User: The target is a cytoplasmic protein from Pseudomonadota, possibly a single domain of it, and the binder is a nanobody.

Target: MNDFDADALKRLVTVTMPFGKHKGTVIADLPGNYLNWFAREGFPPGQIGALLALMHELDHNGLSHLLRPLRGRT

Starting nanobody: QVQLVESGGGMVQPGGSLRLSCAASGFVFSLALMSWVRRAPGKGPEWVSTIDFDDGAANYADSVKGRFTISRDNAKNTLYLQMNSLKPEDTALYYCAAIDSRRLRLHWGQGTQVTVSS

Predicted complex (target, then binder):
Amino acid sequence: MNDFDADALKRLVTVTMPFGKHKGTVIADLPGNYLNWFAREGFPPGQIGALLALMHELDHNGLSHLLRPLRGRT
Amino acid sequence: QVQLVESGGGMVQPGGSLRLSCAASGFVFSLALMSWVRRAPGKGPEWVSTIDFDDGAANYADSVKGRFTISRDNAKNTLYLQMNSLKPEDTALYYCAAIDSRRLRLHWGQGTQVTVSS
């Protein structure tokens, strides 16, 4: 529980997009217009959809810097 | 029923100090990435500082480095921001923000006003 939950946020800066136009791009590095497209059309089910939704919220509000402690850490 | 309640704001002269607190409830505080974000009059949100949930590693915006210190007390579910050497440019509504690892959601408080003027 605790170790698994603690790692969930690190996935924003480690997991790459598994499909589509930006396959291979780290979720936290996705362009804002791509994230907006998902917000309009619907986020995918599952963990990837939850990560995209959170990243969209941060990006939409100009708050990507909230993730700085996680970048460059294991 | 997530709550983030900021306090400790006020009016202070340039060069002064304030300590902000953010009392948290309704989520697992020790598993949240905690941040301070500020909004100056007529401006959008500006990130100030973030503190890691496990080892207390902190990062700061360049504009506040060396003057502001973020800290957390997981036993009290409370986030702090010590602000020293305050400048008029620091005048803003200061919000507590939580990135909740369990919900994968961003939570906000209502903010506490900091005003730095002579």

What is the site like?

Expert: It is largely helical and rich in leucine, with target Leu9, Leu54, Leu63, Leu66 and Leu70 alongside charged residues such as Arg68 and Arg73. Numbering is sequential along each chain, without an antibody scheme. All structures and outcomes here are model predictions, untested by experiment.

User: The first step mutates the nanobody's Leu33 to Ile in CDR1 and Thr50 to Phe in CDR2. What happens?

Expert: Computed binding goes down sharply against the parent, the best design so far. Leu33 originally meets target Leu70, and Thr50 meets target Leu66 and Pro69. The variant has no reliable pose, so crowding by phenylalanine is only a guess.

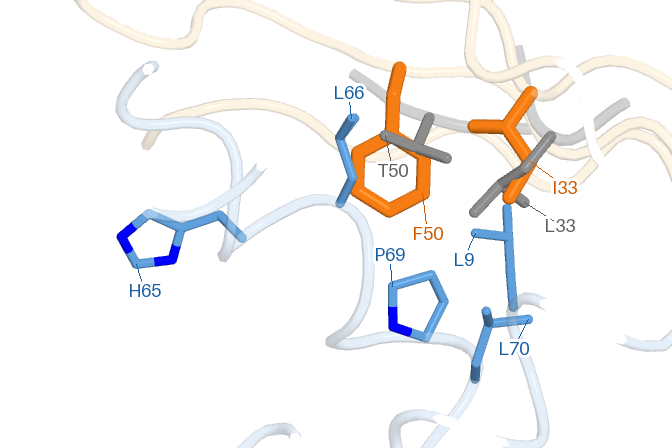
Leu33 to Ile and Thr50 to Phe, old side chains gray and new ones orange, with target Leu66, Pro69 and Leu70 in blue. Only one of the repeated predictions is pictured each time, with dashes for its possible hydrogen bonds; the text goes by what most predictions agree on, which may be fewer bonds.

User: What about Ser101 to Thr and Leu106 to Asp in CDR3?

Expert: The pair comes out behind in the prediction. In the parent, Ser101 touches target Leu9, and Leu106 touches target Glu57 and Leu58. The new placement is uncertain, but aspartate might repel that glutamate.

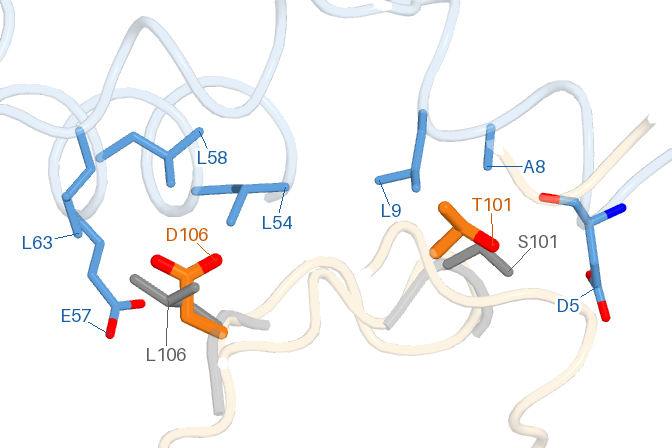
Leu106 to Asp and Ser101 to Thr, overlaid on the parent's pose, with target Leu9, Glu57 and Leu58.

User: And Ser35 to Leu in CDR1, with Ile99 to Phe and Arg105 to Val in CDR3?

Expert: Computed binding drops steeply. Ser35 and Ile99 both lie against target Leu66, Ile99 reaches three more leucines, and Arg105 grazes target Leu54. No dependable pose emerges; the larger side chains may not fit.

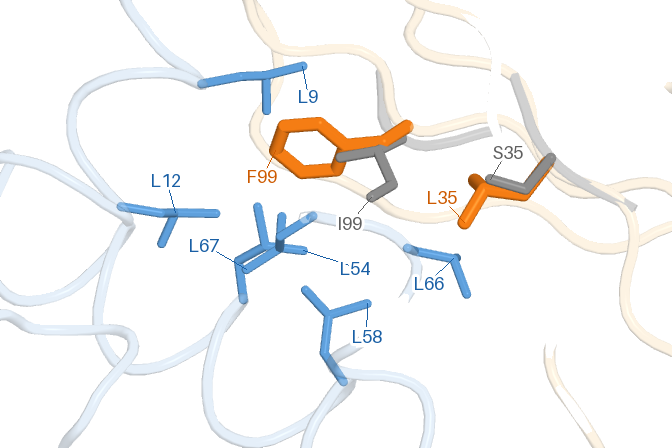
Ile99 to Phe and Ser35 to Leu, overlaid on the parent's pose, with target Leu54, Leu58 and Leu66.

User: Asp52 to Asn, Phe53 to Pro and Ala57 to Ile, all in CDR2?

Expert: This step falls behind in the prediction. The parent's Asp52 forms a salt bridge with target Arg73, which Ala57 brushes, and Phe53 meets target Ala6. Asparagine removes that charge, but with the pose unresolved, the cause stays open.

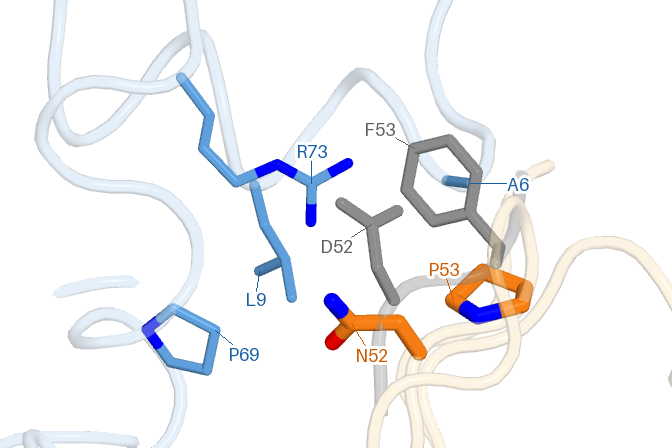
Asp52 to Asn and Phe53 to Pro, with target Ala6 and Arg73.

User: Suppose Phe53 to Pro comes with Ser101 to Gly and Arg102 to Val.

Expert: Computed binding goes down. The original residues touch target Ala6, Leu9 and Asp5, respectively. The variant cannot be placed reliably, so contacts offer no explanation.

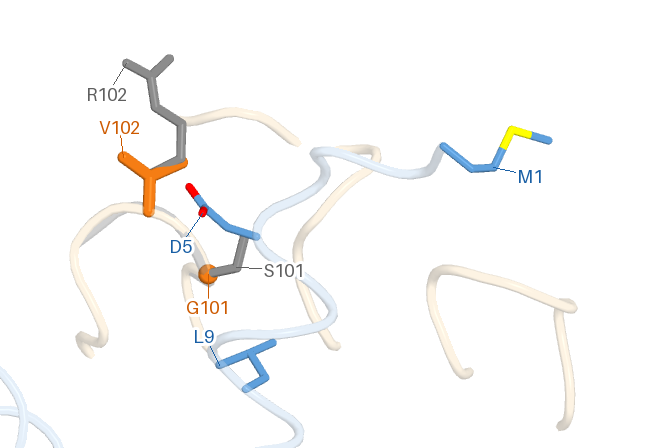
Ser101 to Gly and Arg102 to Val, with target Asp5 and Leu9.

User: How do Asp52 to Ile and, in CDR3, Leu104 to Trp fare?

Expert: They come out far ahead in the prediction and make the new parent. Position 52 trades its salt bridge for packing against target Leu9 and Leu70. Where Leu104 meets target Ala8 and Leu54, tryptophan reaches Arg11, Leu12, Gln47 and Leu51. The pose shifts, bringing framework Pro45 onto target Leu63 and drawing CDR3 off target Leu58. Added nonpolar surface plausibly suits these leucines, though neither mutation is tested alone.

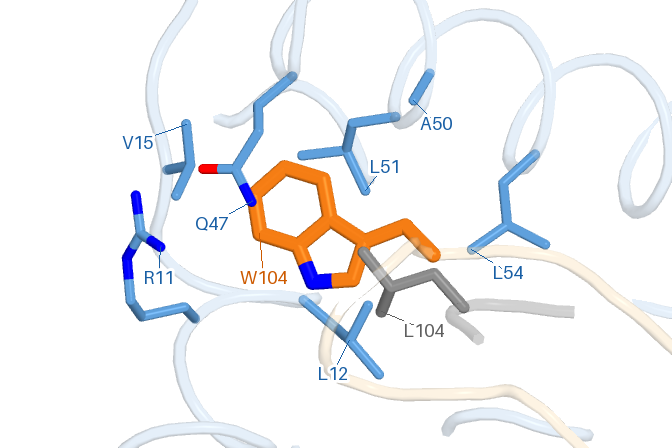
Leu104 to Trp, with target Arg11, Leu12, Gln47 and Leu51.

User: Next, Thr50 to Glu, Ala57 to Val and Ser101 to Ile?

Expert: Computed binding goes far down. The parent's Thr50 hydrogen-bonds to the backbone of target Leu66, while Ala57 skims target Pro69 and Ser101 meets target Leu9. Burying glutamate could be costly, though no trustworthy pose shows this.

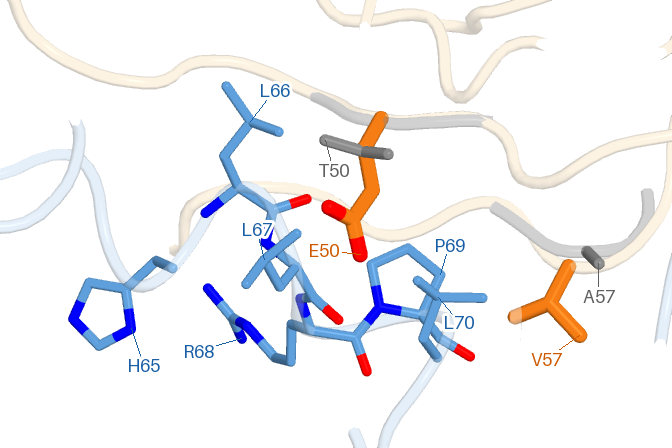
Thr50 to Glu and Ala57 to Val, overlaid on the parent's pose, with target Leu66 and Pro69.

User: Ser35 to Phe, Asn59 to Ile in CDR2, and Ile99 to Leu?

Expert: The prediction puts this far behind. Ser35 and Ile99 share target Leu66 in the parent, and Asn59 lies against target Arg68 and Pro69. The variant's placement is unclear, but bulk at 35 is again a suspect.

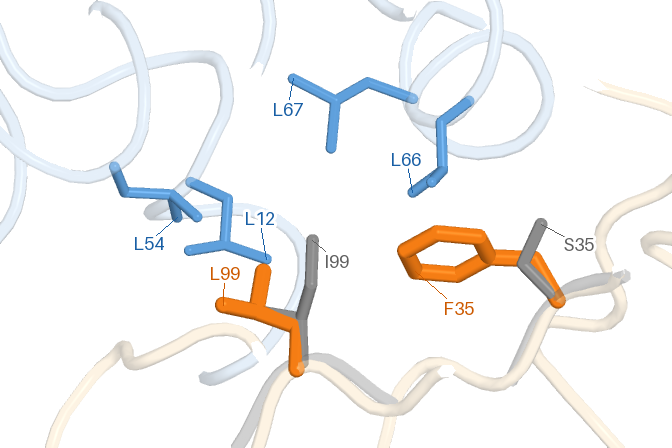
Ile99 to Leu and Ser35 to Phe, overlaid on the parent's pose, with target Leu12, Leu54 and Leu66.

User: What of Ile52 to Val, Phe53 to Leu and Ser101 to Asp?

Expert: Computed binding falls a long way. In the parent, Phe53 touches target Met1 and Ala6, while Ile52 and Ser101 both meet target Leu9. A charge beside that leucine may be unfavorable, but there is no firm pose to check.

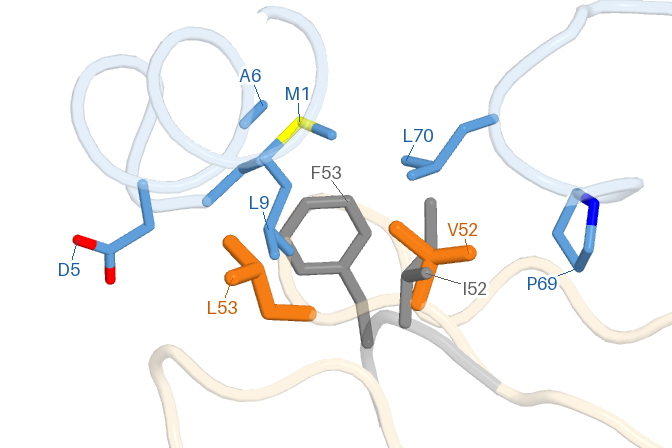
Ile52 to Val and Phe53 to Leu, overlaid on the parent's pose, with target Ala6, Leu9 and Leu70.

User: Leu31 to Gly in CDR1, with Phe53 to Pro and Asn59 to Ala?

Expert: Computed binding goes up, and all three carry forward. Gly31 gives up packing on target Asp5, and Pro53 settles on target Leu9 instead of Met1 and Ala6. Ala59 keeps target Arg68 and Pro69 and adds Thr74, perhaps because a small side chain lets the target's tail approach. Pro53 also appears in two losing steps, so context seems to matter.

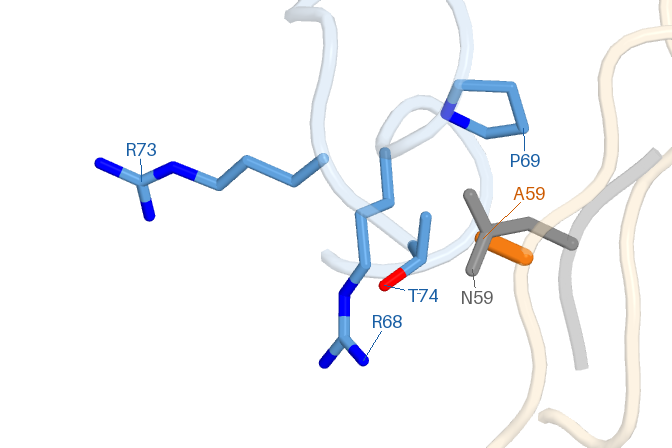
Asn59 to Ala, with target Arg68, Pro69 and Thr74.

User: Then Ala32 to Val in CDR1 and Ala59 to Arg?

Expert: That comes out far behind in the prediction. The nanobody sits differently, Val32 loses a faint contact with target Leu9, and Arg59 only grazes target Pro69. A long, positive side chain may be ill suited beside target Arg68.

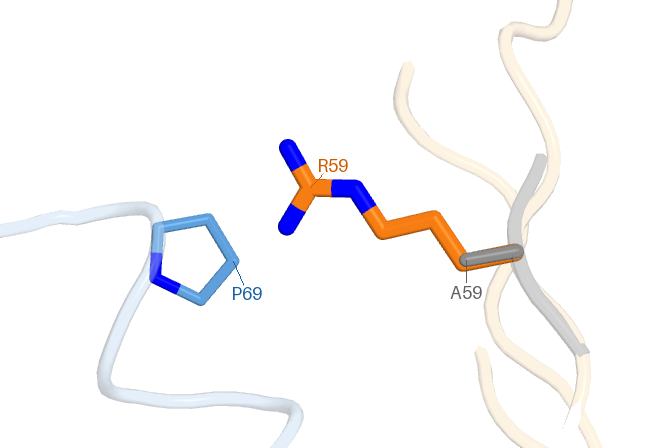
Ala59 to Arg, the parent overlaid on the new pose, with target Pro69.

User: Asp54 to Val in CDR2, Ala57 to Val and Ser101 to Ala?

Expert: This comes out ahead in the prediction and becomes the parent. Positions 54 and 57 still only brush target Ala6 and Pro69. Ala101 keeps target Leu9 and adds Ala8, a nonpolar patch that may prefer a methyl group to serine's hydroxyl. Ile99 also regains target Leu12, lost in the previous parent. No mutation earns sole credit.

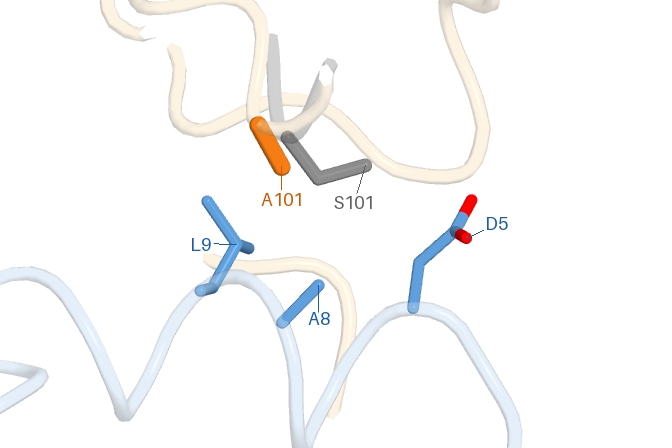
Ser101 to Ala, with target Asp5, Ala8 and Leu9.

User: How about Ile52 to Asn, Arg102 to Val and Trp104 to Leu?

Expert: Computed binding goes down. Ile52's packing on target Pro69 and Leu70 fades with asparagine, and Val102 loses a light touch on target Gln47. Leu104 merely skims the target where tryptophan packs closely. Looser packing is a likely cause.

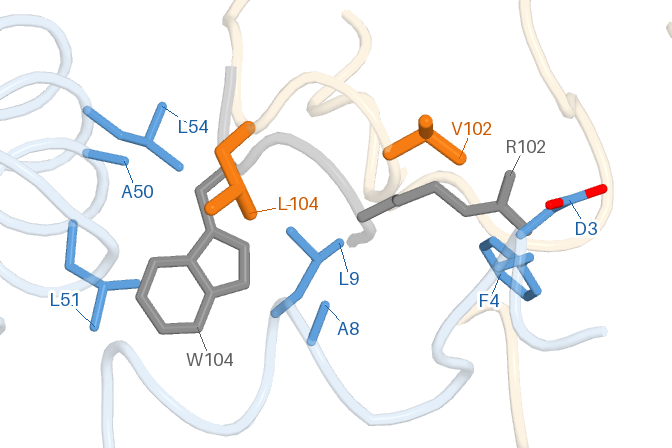
Trp104 to Leu and Arg102 to Val, with target Ala8, Leu51 and Leu54.

User: Ala32 to Ile and Ile52 to Arg?

Expert: They land far behind in the prediction. Ile32 gains target Phe4, and Arg52 keeps target Pro69 and Leu70, adding a hydrogen bond to the proline's backbone. However, the pose shifts: Pro53 leaves target Leu9, and Ala59 and Tyr60 lose target Thr74. Those losses may outweigh the gains.

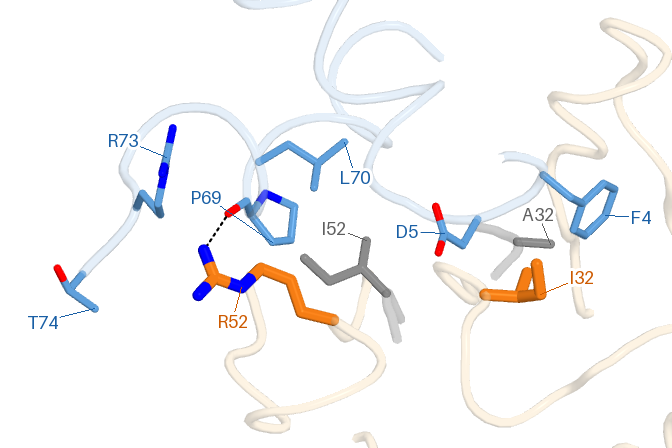
Ile52 to Arg and Ala32 to Ile, with target Phe4, Pro69 and Leu70.

User: Val28 to Ile in CDR1, Val57 to Tyr and Ala59 to Trp?

Expert: Computed binding goes down heavily. The parent's Val28 makes no lasting contact, while Val57 and Ala59 lie by target Pro69. Two aromatic side chains might crowd that spot, though the pose is uncertain.

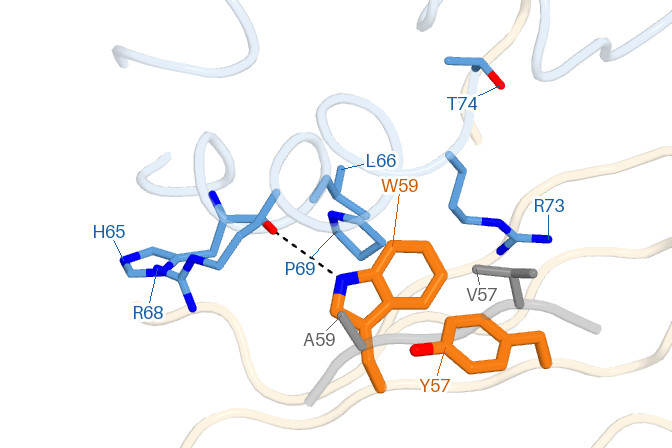
Ala59 to Trp and Val57 to Tyr, with target Arg68, Pro69 and Thr74.

User: And Ala59 to Asn, Ala101 to Gly and Trp104 to Leu?

Expert: The prediction leaves this far behind. Asn59 and Tyr60 lose target Thr74, and Gly101 only grazes target Ala8 and Leu9. Leu104 meets target Ala8, Leu51 and Leu54 but misses Arg11, Leu12 and Gln47. Each change could contribute.

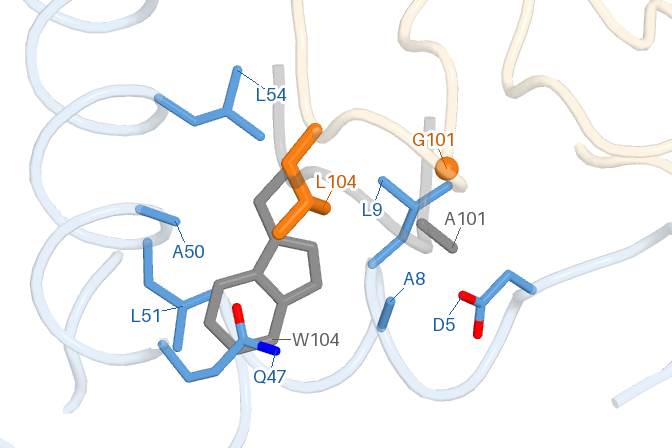
Trp104 to Leu and Ala101 to Gly, with target Ala8, Leu9 and Leu51.

User: Ala59 to Arg, Trp104 to Leu and Leu106 to Lys?

Expert: Computed binding drops sharply. Lysine could in principle pair with target Glu57, which Leu106 touches, but no credible pose supports that. Losing the packing of Ala59 and Trp104 may matter more.

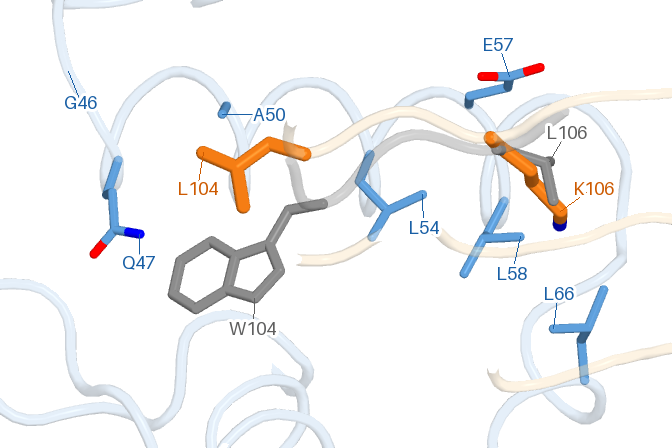
Trp104 to Leu and Leu106 to Lys, overlaid on the parent's pose, with target Gln47, Leu54 and Glu57.

User: Which design is best overall?

Expert: The current parent, far ahead of the start in the prediction and with a confidently modelled interface. It carries Leu31 to Gly, Asp52 to Ile, Phe53 to Pro, Asp54 to Val, Ala57 to Val, Asn59 to Ala, Ser101 to Ala and Leu104 to Trp.

Final nanobody: QVQLVESGGGMVQPGGSLRLSCAASGFVFSGALMSWVRRAPGKGPEWVSTIIPVDGVAAYADSVKGRFTISRDNAKNTLYLQMNSLKPEDTALYYCAAIDARRWRLHWGQGTQVTVSS

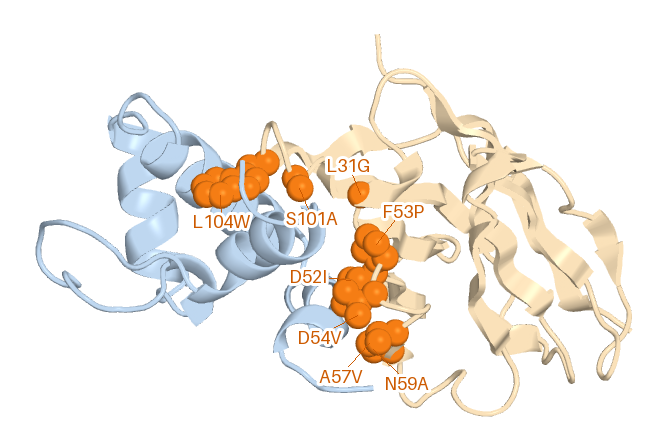
The final complex, target pale blue and nanobody pale orange, with mutated side chains as orange spheres.

User: What does this target want from a binder?

Expert: The predictions favor nonpolar side chains sized to their spots. That means a broad aromatic at 104 against target Arg11, Leu12, Gln47 and Leu51, and isoleucine at 52 on target Pro69 and Leu70. Small alanines suit 59, beside target Thr74, and 101, beside target Ala8 and Leu9.

They also favor keeping the nanobody's Leu33, Ser35, Thr50 and Ile99 around target Leu66. Framework Trp47 joins that cluster, Val37, Pro45 and Trp108 cover target Leu63, and Tyr60's backbone hydrogen-bonds to target Arg68 and Thr74.

Because the mutations come in groups, individual preferences remain inferences. Still, the predictions disfavor designs with bulk at 35, 50 or 59, charge at 50, 52, 101 or 106, glycine at 101, or leucine in place of Trp104.